Interviewer: What kind of surface does this binder cover?

Designer: A patch of a thioredoxin domain-containing protein made mostly of loops, with exposed aromatic and charged side chains beside a helix bearing glutamates. The 66-residue minibinder meets it with an N-terminal loop and two helices. All structures and outcomes here are computed predictions, untested by experiment.

Interviewer: The target sequence is: MKTVLALTLFLNLLAAPRLAPLWQTNLEQAKNEAKAGHKLILLYFSGSDWCGPCIKLKKEIYESDAFTTYADKQLVLVRADFPRAKKNQLSAEQTAHNESLAERYNPDGQFPMTVLLDANGKVLRNWSGYPASLTLQSLINDIDAAAAAH

The starting binder is: QSFMTYAEVLKKEEKTFAKLEAALAAGGKNRKKLESDIEESRKWLGKAKKFRDRRQRHDQQQHQQQ

Computed backbone of the complex, before any changes:
Amino acid sequence: MKTVLALTLFLNLLAAPRLAPLWQTNLEQAKNEAKAGHKLILLYFSGSDWCGPCIKLKKEIYESDAFTTYADKQLVLVRADFPRAKKNQLSAEQTAHNESLAERYNPDGQFPMTVLLDANGKVLRNWSGYPASLTLQSLINDIDAAAAAH
Amino acid sequence: QSFMTYAEVLKKEEKTFAKLEAALAAGGKNRKKLESDIEESRKWLGKAKKFRDRRQRHDQQQHQQQ
Repeated sequence: MKTVLALTLFLNLLAAPRLAPLWQTNLEQAKNEAKAGHKLILLYFSGSDWCGPCIKLKKEIYESDAFTTYADKQLVLVRADFPRAKKNQLSAEQTAHNESLAERYNPDGQFPMTVLLDANGKVLRNWSGYPASLTLQSLINDIDAAAAAH
Repeated sequence: QSFMTYAEVLKKEEKTFAKLEAALAAGGKNRKKLESDIEESRKWLGKAKKFRDRRQRHDQQQHQQQ
């Protein structure tokens, strides 16, 4: 009876699917993971409750199965959000962190803004906005090209 | 419309803030809600002003490097 219970628990753990990579909120932690995993960092600036193009980009690309599968293998994902509504406010620490990232990586304050970094935080490429020319395939091709040239 | 900026948001929010303050000054009901909405708008305006100030420093740095 005890051995059967242990085997059942082990099989349940092996059966759990991998769903999606986590969007982190701390760039310094993301740099450490990127170094350890030999990955690049994708930094996404969003206005989650006011930016229509940001909401579209997240839904159509960043939440797609194809992107999440690609990102699990190739990227460490970081989101810097700037909510407006009181109920959506981040901690003072997280807000200050996101503002410091915007000062360095999004000085024009454009939303959405997507920035590709190496593991040391060097900018390799960016994408301003969500124009019709930005698709899942074009984004993946651009990331692969930047990785190959790096 | 492929992107938005804090400058566009700031302009719209300044109008919202003025309307909320006028409603509070008129002495209508729901004072607690108006005060909460004014504080929310004030904090948002402050964030947009930080982006304006950072852009101003960035523009000055580019000018000095020419």

The first candidate combines M4→V and K50→R. What happens?

Designer: Computed binding goes up, and this becomes the parent sequence. In the binder's loop, V4 keeps methionine's packing on target W50 and its backbone hydrogen bond to F111, but gives up P53. On helix 2, R50 preserves the salt bridge to target E99. Binder R54 also pairs with E99, while R57 loses its bridge to target E103. Neither substitution can be credited separately.

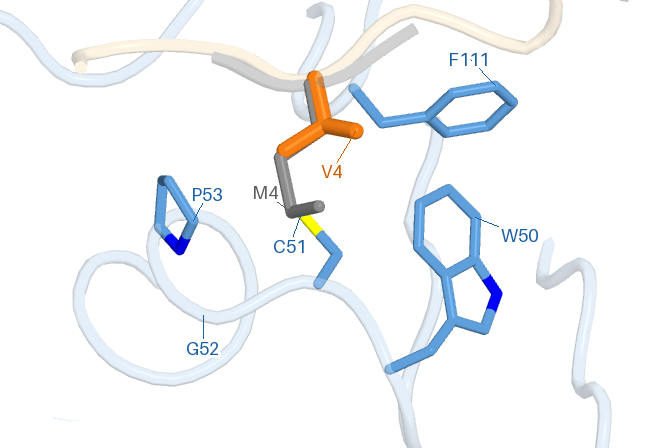
M4→V near target W50, P53 and F111, with the old side chain gray, the new one orange and target residues blue. These views use one predicted model apiece and draw its polar contacts as dashes; only those that persist from model to model count as bonds in the text.

Interviewer: What does Y6→F do on helix 1?

Designer: Predicted binding is unchanged, so tyrosine stays. Both rings lie against target F82 and F111, with a backbone hydrogen bond to G109. Phenylalanine, which lacks the hydroxyl, also reaches target W50, to no evident benefit.

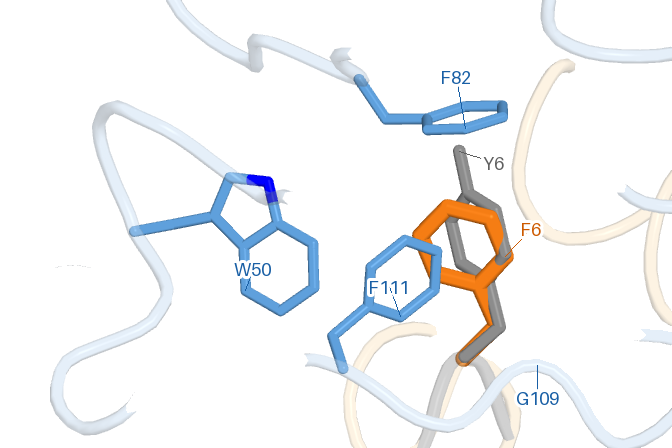
Y6→F among target W50, F82, G109 and F111.

Interviewer: And K47→I with R54→M, both on helix 2?

Designer: The pair is expected to enhance affinity, and both carry forward. Binder K47 hydrogen-bonds to target Q89, whereas I47 only grazes F82, T95 and E99. Binder M54 trades arginine's salt bridges with target E99 and E103 for packing against E99, A102 and E103. Methionine plausibly suits that alanine and the glutamates' carbon stems, though its effect isn't isolated. Binder Y6 also shifts from target F82 and F111 toward D108 and G109.

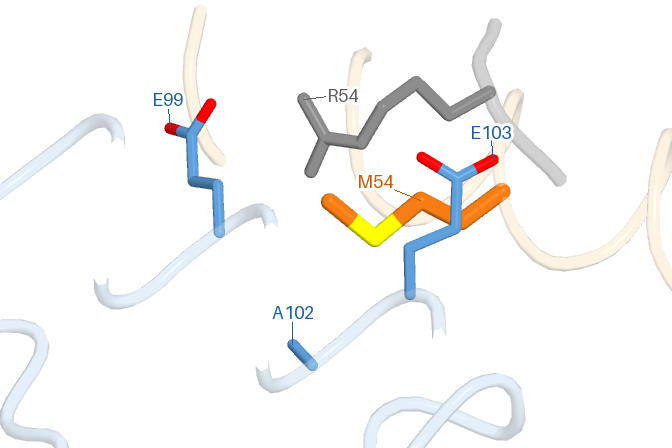
R54→M beside target E99, A102 and E103.

Interviewer: How does K43→Y fare?

Designer: Computed binding holds level. The lysine on helix 2 hardly reaches target Q89, and tyrosine rests against it, but the closer contact earns no place in the parent sequence.

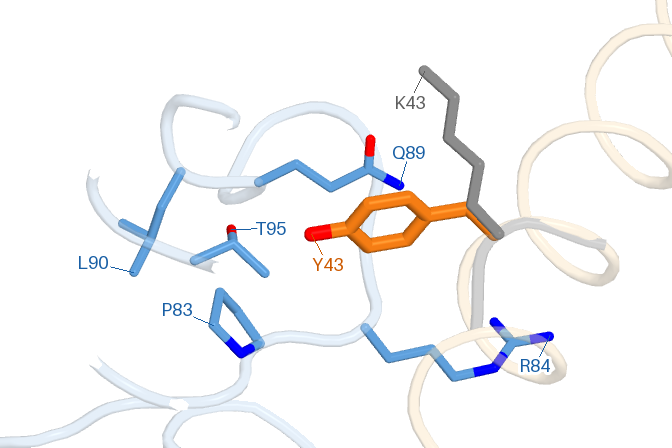
K43→Y near target P83, R84, Q89, L90 and T95.

Interviewer: What about K43→I together with R55→A?

Designer: Affinity is expected to stay about the same, so neither is kept. Binder I43 gains packing on target Q89. Binder A55 loses arginine's packing and salt bridge with target D108 and merely brushes P107. That bridge may be dispensable, or the substitutions may offset each other.

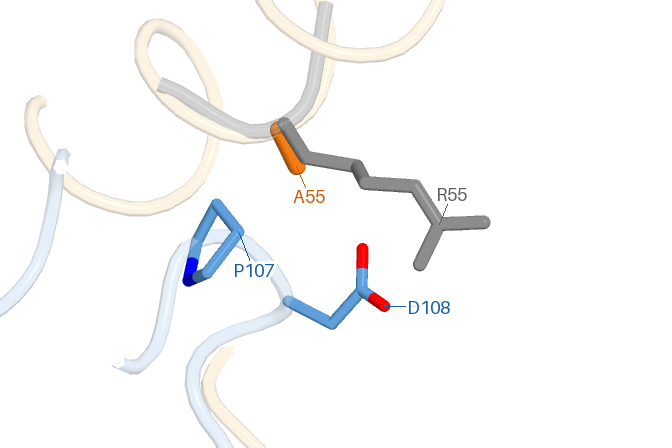
R55→A beside target P107 and D108.

Interviewer: Suppose Y6→F comes with E40→R.

Designer: Predicted binding is essentially unchanged, and the parent sequence stands. Binder F6 contacts target W50, F82 and F111. On helix 2, R40 loses glutamate's salt bridge to target R84 and hydrogen bond to the K86 backbone, placing positive charges close together. It does pack along target R84, A85 and K86, and new contacts elsewhere, including a hydrogen bond from binder S36 to K86, may compensate.

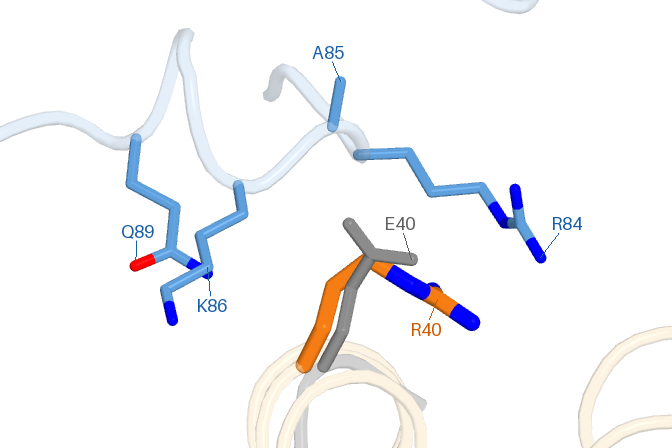
E40→R near target R84, A85, K86 and Q89.

Interviewer: What does Y6→M give?

Designer: Predicted binding is improved, and M6 joins the parent sequence. Tyrosine leans on target D108 and G109, while methionine settles against W50, G109 and F111, retaining the backbone hydrogen bond to G109. Phenylalanine also reaches W50 and F111 without a gain, so I infer that a flexible side chain fits this aromatic patch better than a rigid ring. The gain comes despite binder D59 now lying near the similarly charged target D108.

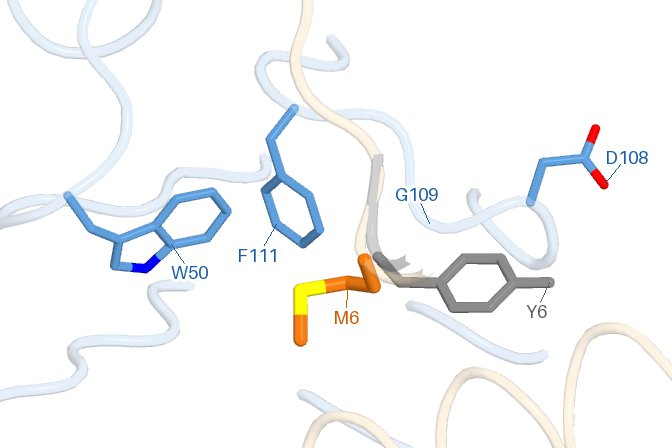
Y6→M among target W50, D108, G109 and F111.

Interviewer: And R55→K alone?

Designer: There is no real change in computed binding, so arginine remains. Lysine keeps the salt bridge to target D108 without arginine's packing there, suggesting that this packing matters little.

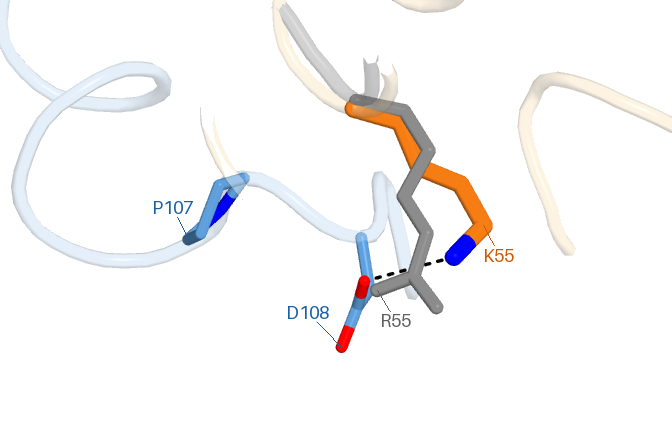
R55→K beside target P107 and D108.

Interviewer: What if E13→R accompanies R55→K?

Designer: Computed binding goes down sharply, and the candidate is dropped. On helix 1, E13 forms a salt bridge with target R84. Arginine instead presses a positive charge against it, and binder E40 loses its own bridge to R84. Binder M6 also slips off target G109. Binder K55 still pairs with target D108 and adds a backbone hydrogen bond to P107. Since R55→K alone is neutral, the charge reversal at 13 is the likely cause.

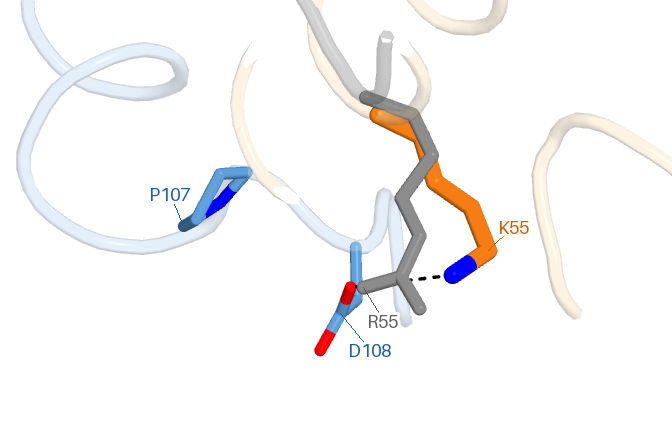
R55→K, from the candidate also carrying E13→R, near target P107 and D108.

Interviewer: How about R57→K on helix 2?

Designer: It leaves predicted binding where it is and isn't adopted. Either positive side chain pairs with target E103. Binder R55 loses its packing on target D108 at no apparent cost.

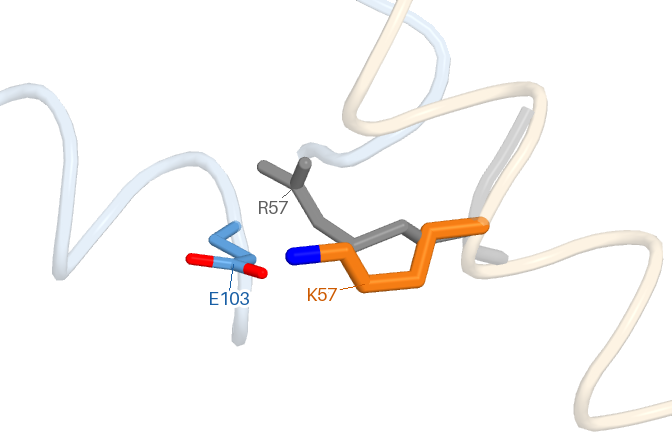
R57→K opposite target E103.

Interviewer: Back in the binder's loop, what does F3→L do?

Designer: No shift in affinity is expected, and F3 stays. Phenylalanine only skims the target around Q110, F111 and G129. Leucine sits more closely against those residues, but that snugger fit brings no advantage.

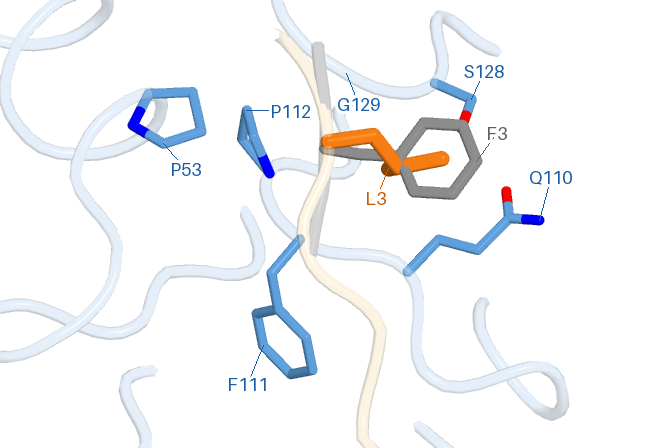
F3→L near target P53, Q110, F111, P112, S128 and G129.

Interviewer: And V4→Y plus K43→Y?

Designer: Computed binding is about the same, so neither carries forward. Binder Y4 adds target P53 to valine's contact with W50, and Y43 lies against target Q89. Binder E39 gains a salt bridge to target K86, while packing is lost between binder E40 and K86 and between binder R55 and target D108.

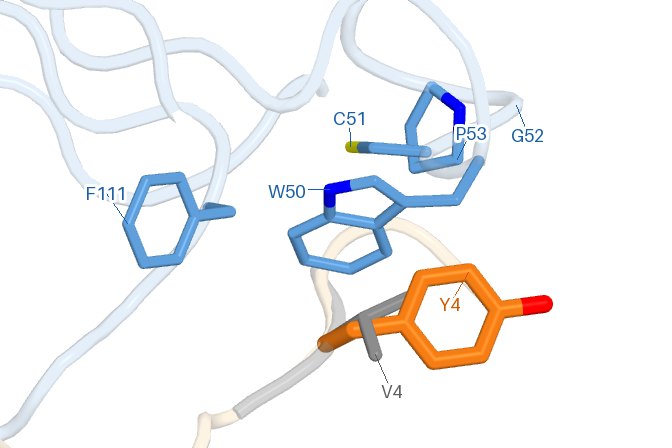
V4→Y beside target W50, C51, G52, P53 and F111.

Interviewer: What comes of S41→A?

Designer: Predicted binding is unchanged, and serine is retained. Both residues make only glancing contact with target R84, so the hydroxyl at this helix 2 position seems unimportant. A hydrogen bond also appears between binder S36 and target K86.

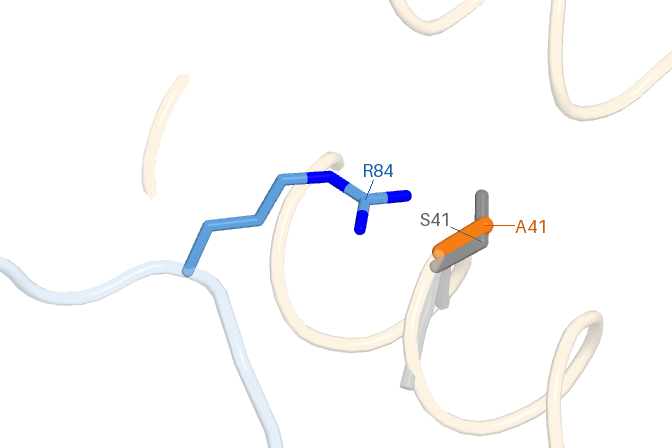
S41→A near target R84.

Interviewer: Farther along that helix, what about H58→W?

Designer: Expected affinity holds steady, leaving H58 in place. Either ring rests on target P107, and the larger one finds no additional partner. Binder D59 is no longer close to target D108, without a net benefit.

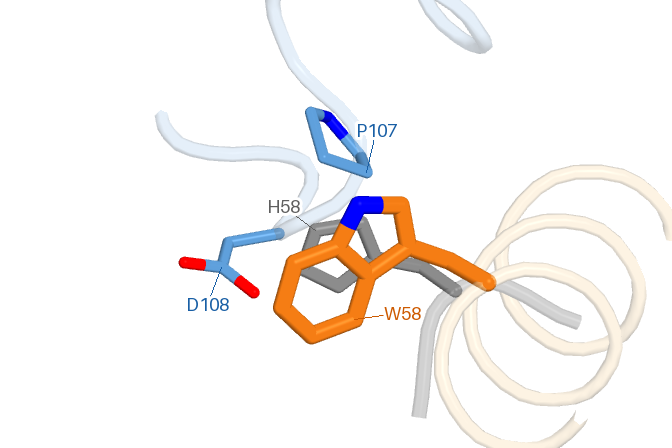
H58→W beside target P107 and D108.

Interviewer: How do V4→Y and R55→K behave together?

Designer: Computed binding stays level, and the parent sequence is kept. Binder Y4 again extends to target P53, while K55 holds the salt bridge to target D108 but sheds the packing.

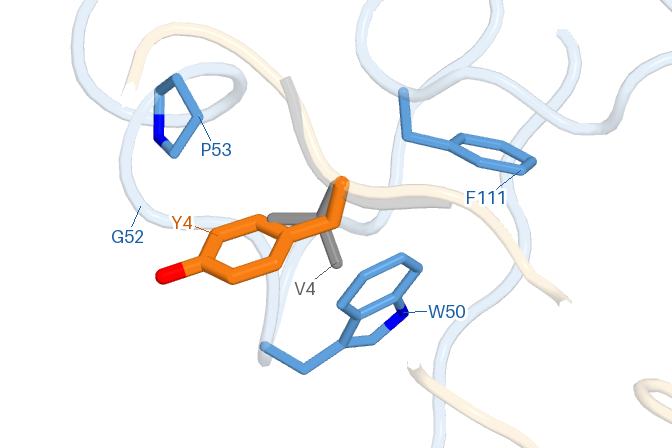
V4→Y near target W50, G52, P53 and F111.

Interviewer: And S2→N with V4→Y?

Designer: This candidate also leaves predicted binding unchanged and is set aside. Like serine, binder N2 makes a backbone hydrogen bond with target Y130 and contacts Y130 and P131. Binder Y4 spreads from target W50 onto C51 and P53, keeping the bond to F111. These backbone bonds survive the side-chain swaps, which may explain the tolerance.

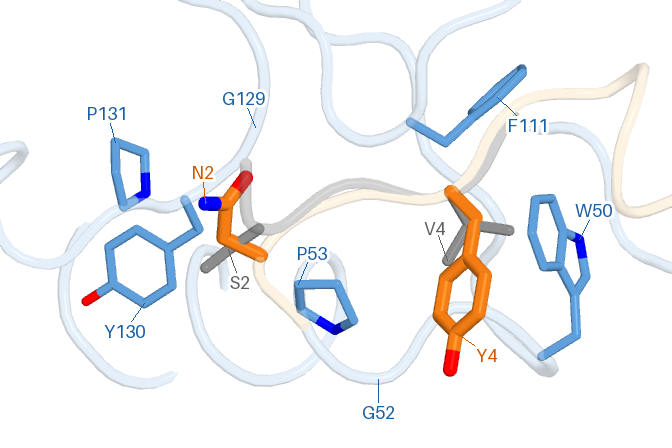
S2→N and V4→Y along target W50, P53, F111, Y130 and P131.

Interviewer: What happens with F3→V and E13→D?

Designer: They are expected to reduce affinity, so neither is kept. Binder V3 sits closer to target Q110 and G129 than phenylalanine does, D13 still bridges to target R84, and M6 loses its packing on target G109. The shorter aspartate may make a poorer bridge, but the contacts don't settle which substitution is responsible.

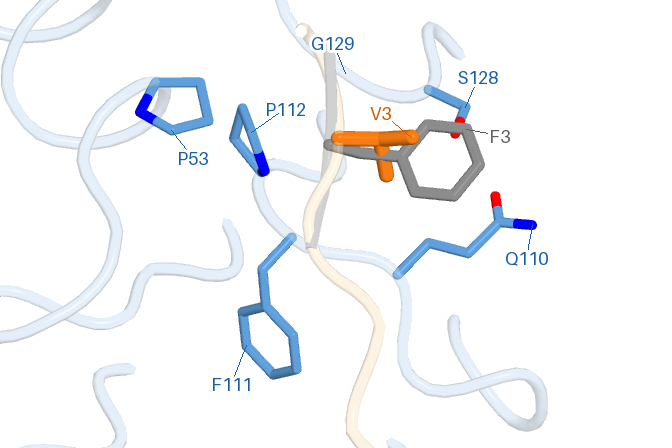
F3→V near target P53, Q110, F111, P112, S128 and G129.

Interviewer: Which sequence comes out best overall?

Designer: The one carrying M4→V, Y6→M, K47→I, K50→R and R54→M. Its predicted binding is greatly improved over the start, and its interface is modelled with confidence.

Its sequence is: QSFVTMAEVLKKEEKTFAKLEAALAAGGKNRKKLESDIEESRKWLGIAKRFRDMRQRHDQQQHQQQ

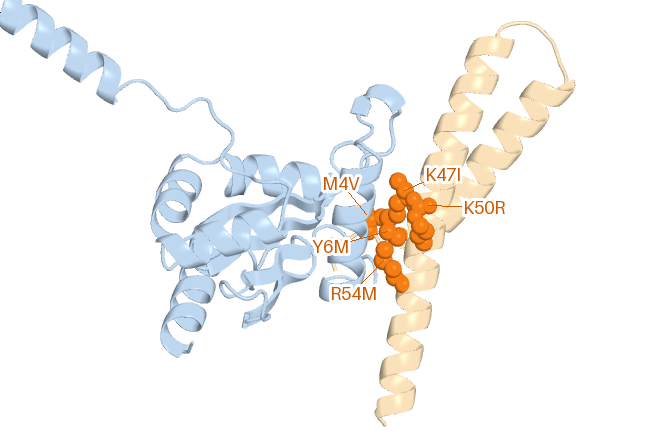
The whole final complex, with the target pale blue, the binder pale orange and side chains that differ from the start as orange spheres.

Interviewer: So what does this target want from a binder?

Designer: The predictions favor hydrophobic cover over target W50, F82 and F111, supplied by binder V4, M6, V9, W44 and F51, with methionine preferred to an aromatic ring at 6. Backbone hydrogen bonds from binder positions 2, 4 and 6 tie that segment to target Y130, F111 and G109.

Along the target helix bearing E99, A102 and E103, they favor binder M54, introduced together with I47, flanked by positive side chains at 50 and 57. Extra bulk at binder positions 4, 43 or 58 brings no predicted gain.

Target R84 is best met by glutamate at binder position 13, supported by E40, which appears more tolerant of replacement. The predictions argue against combining aspartate at 13 with valine at 3, and most strongly against a positive charge at 13.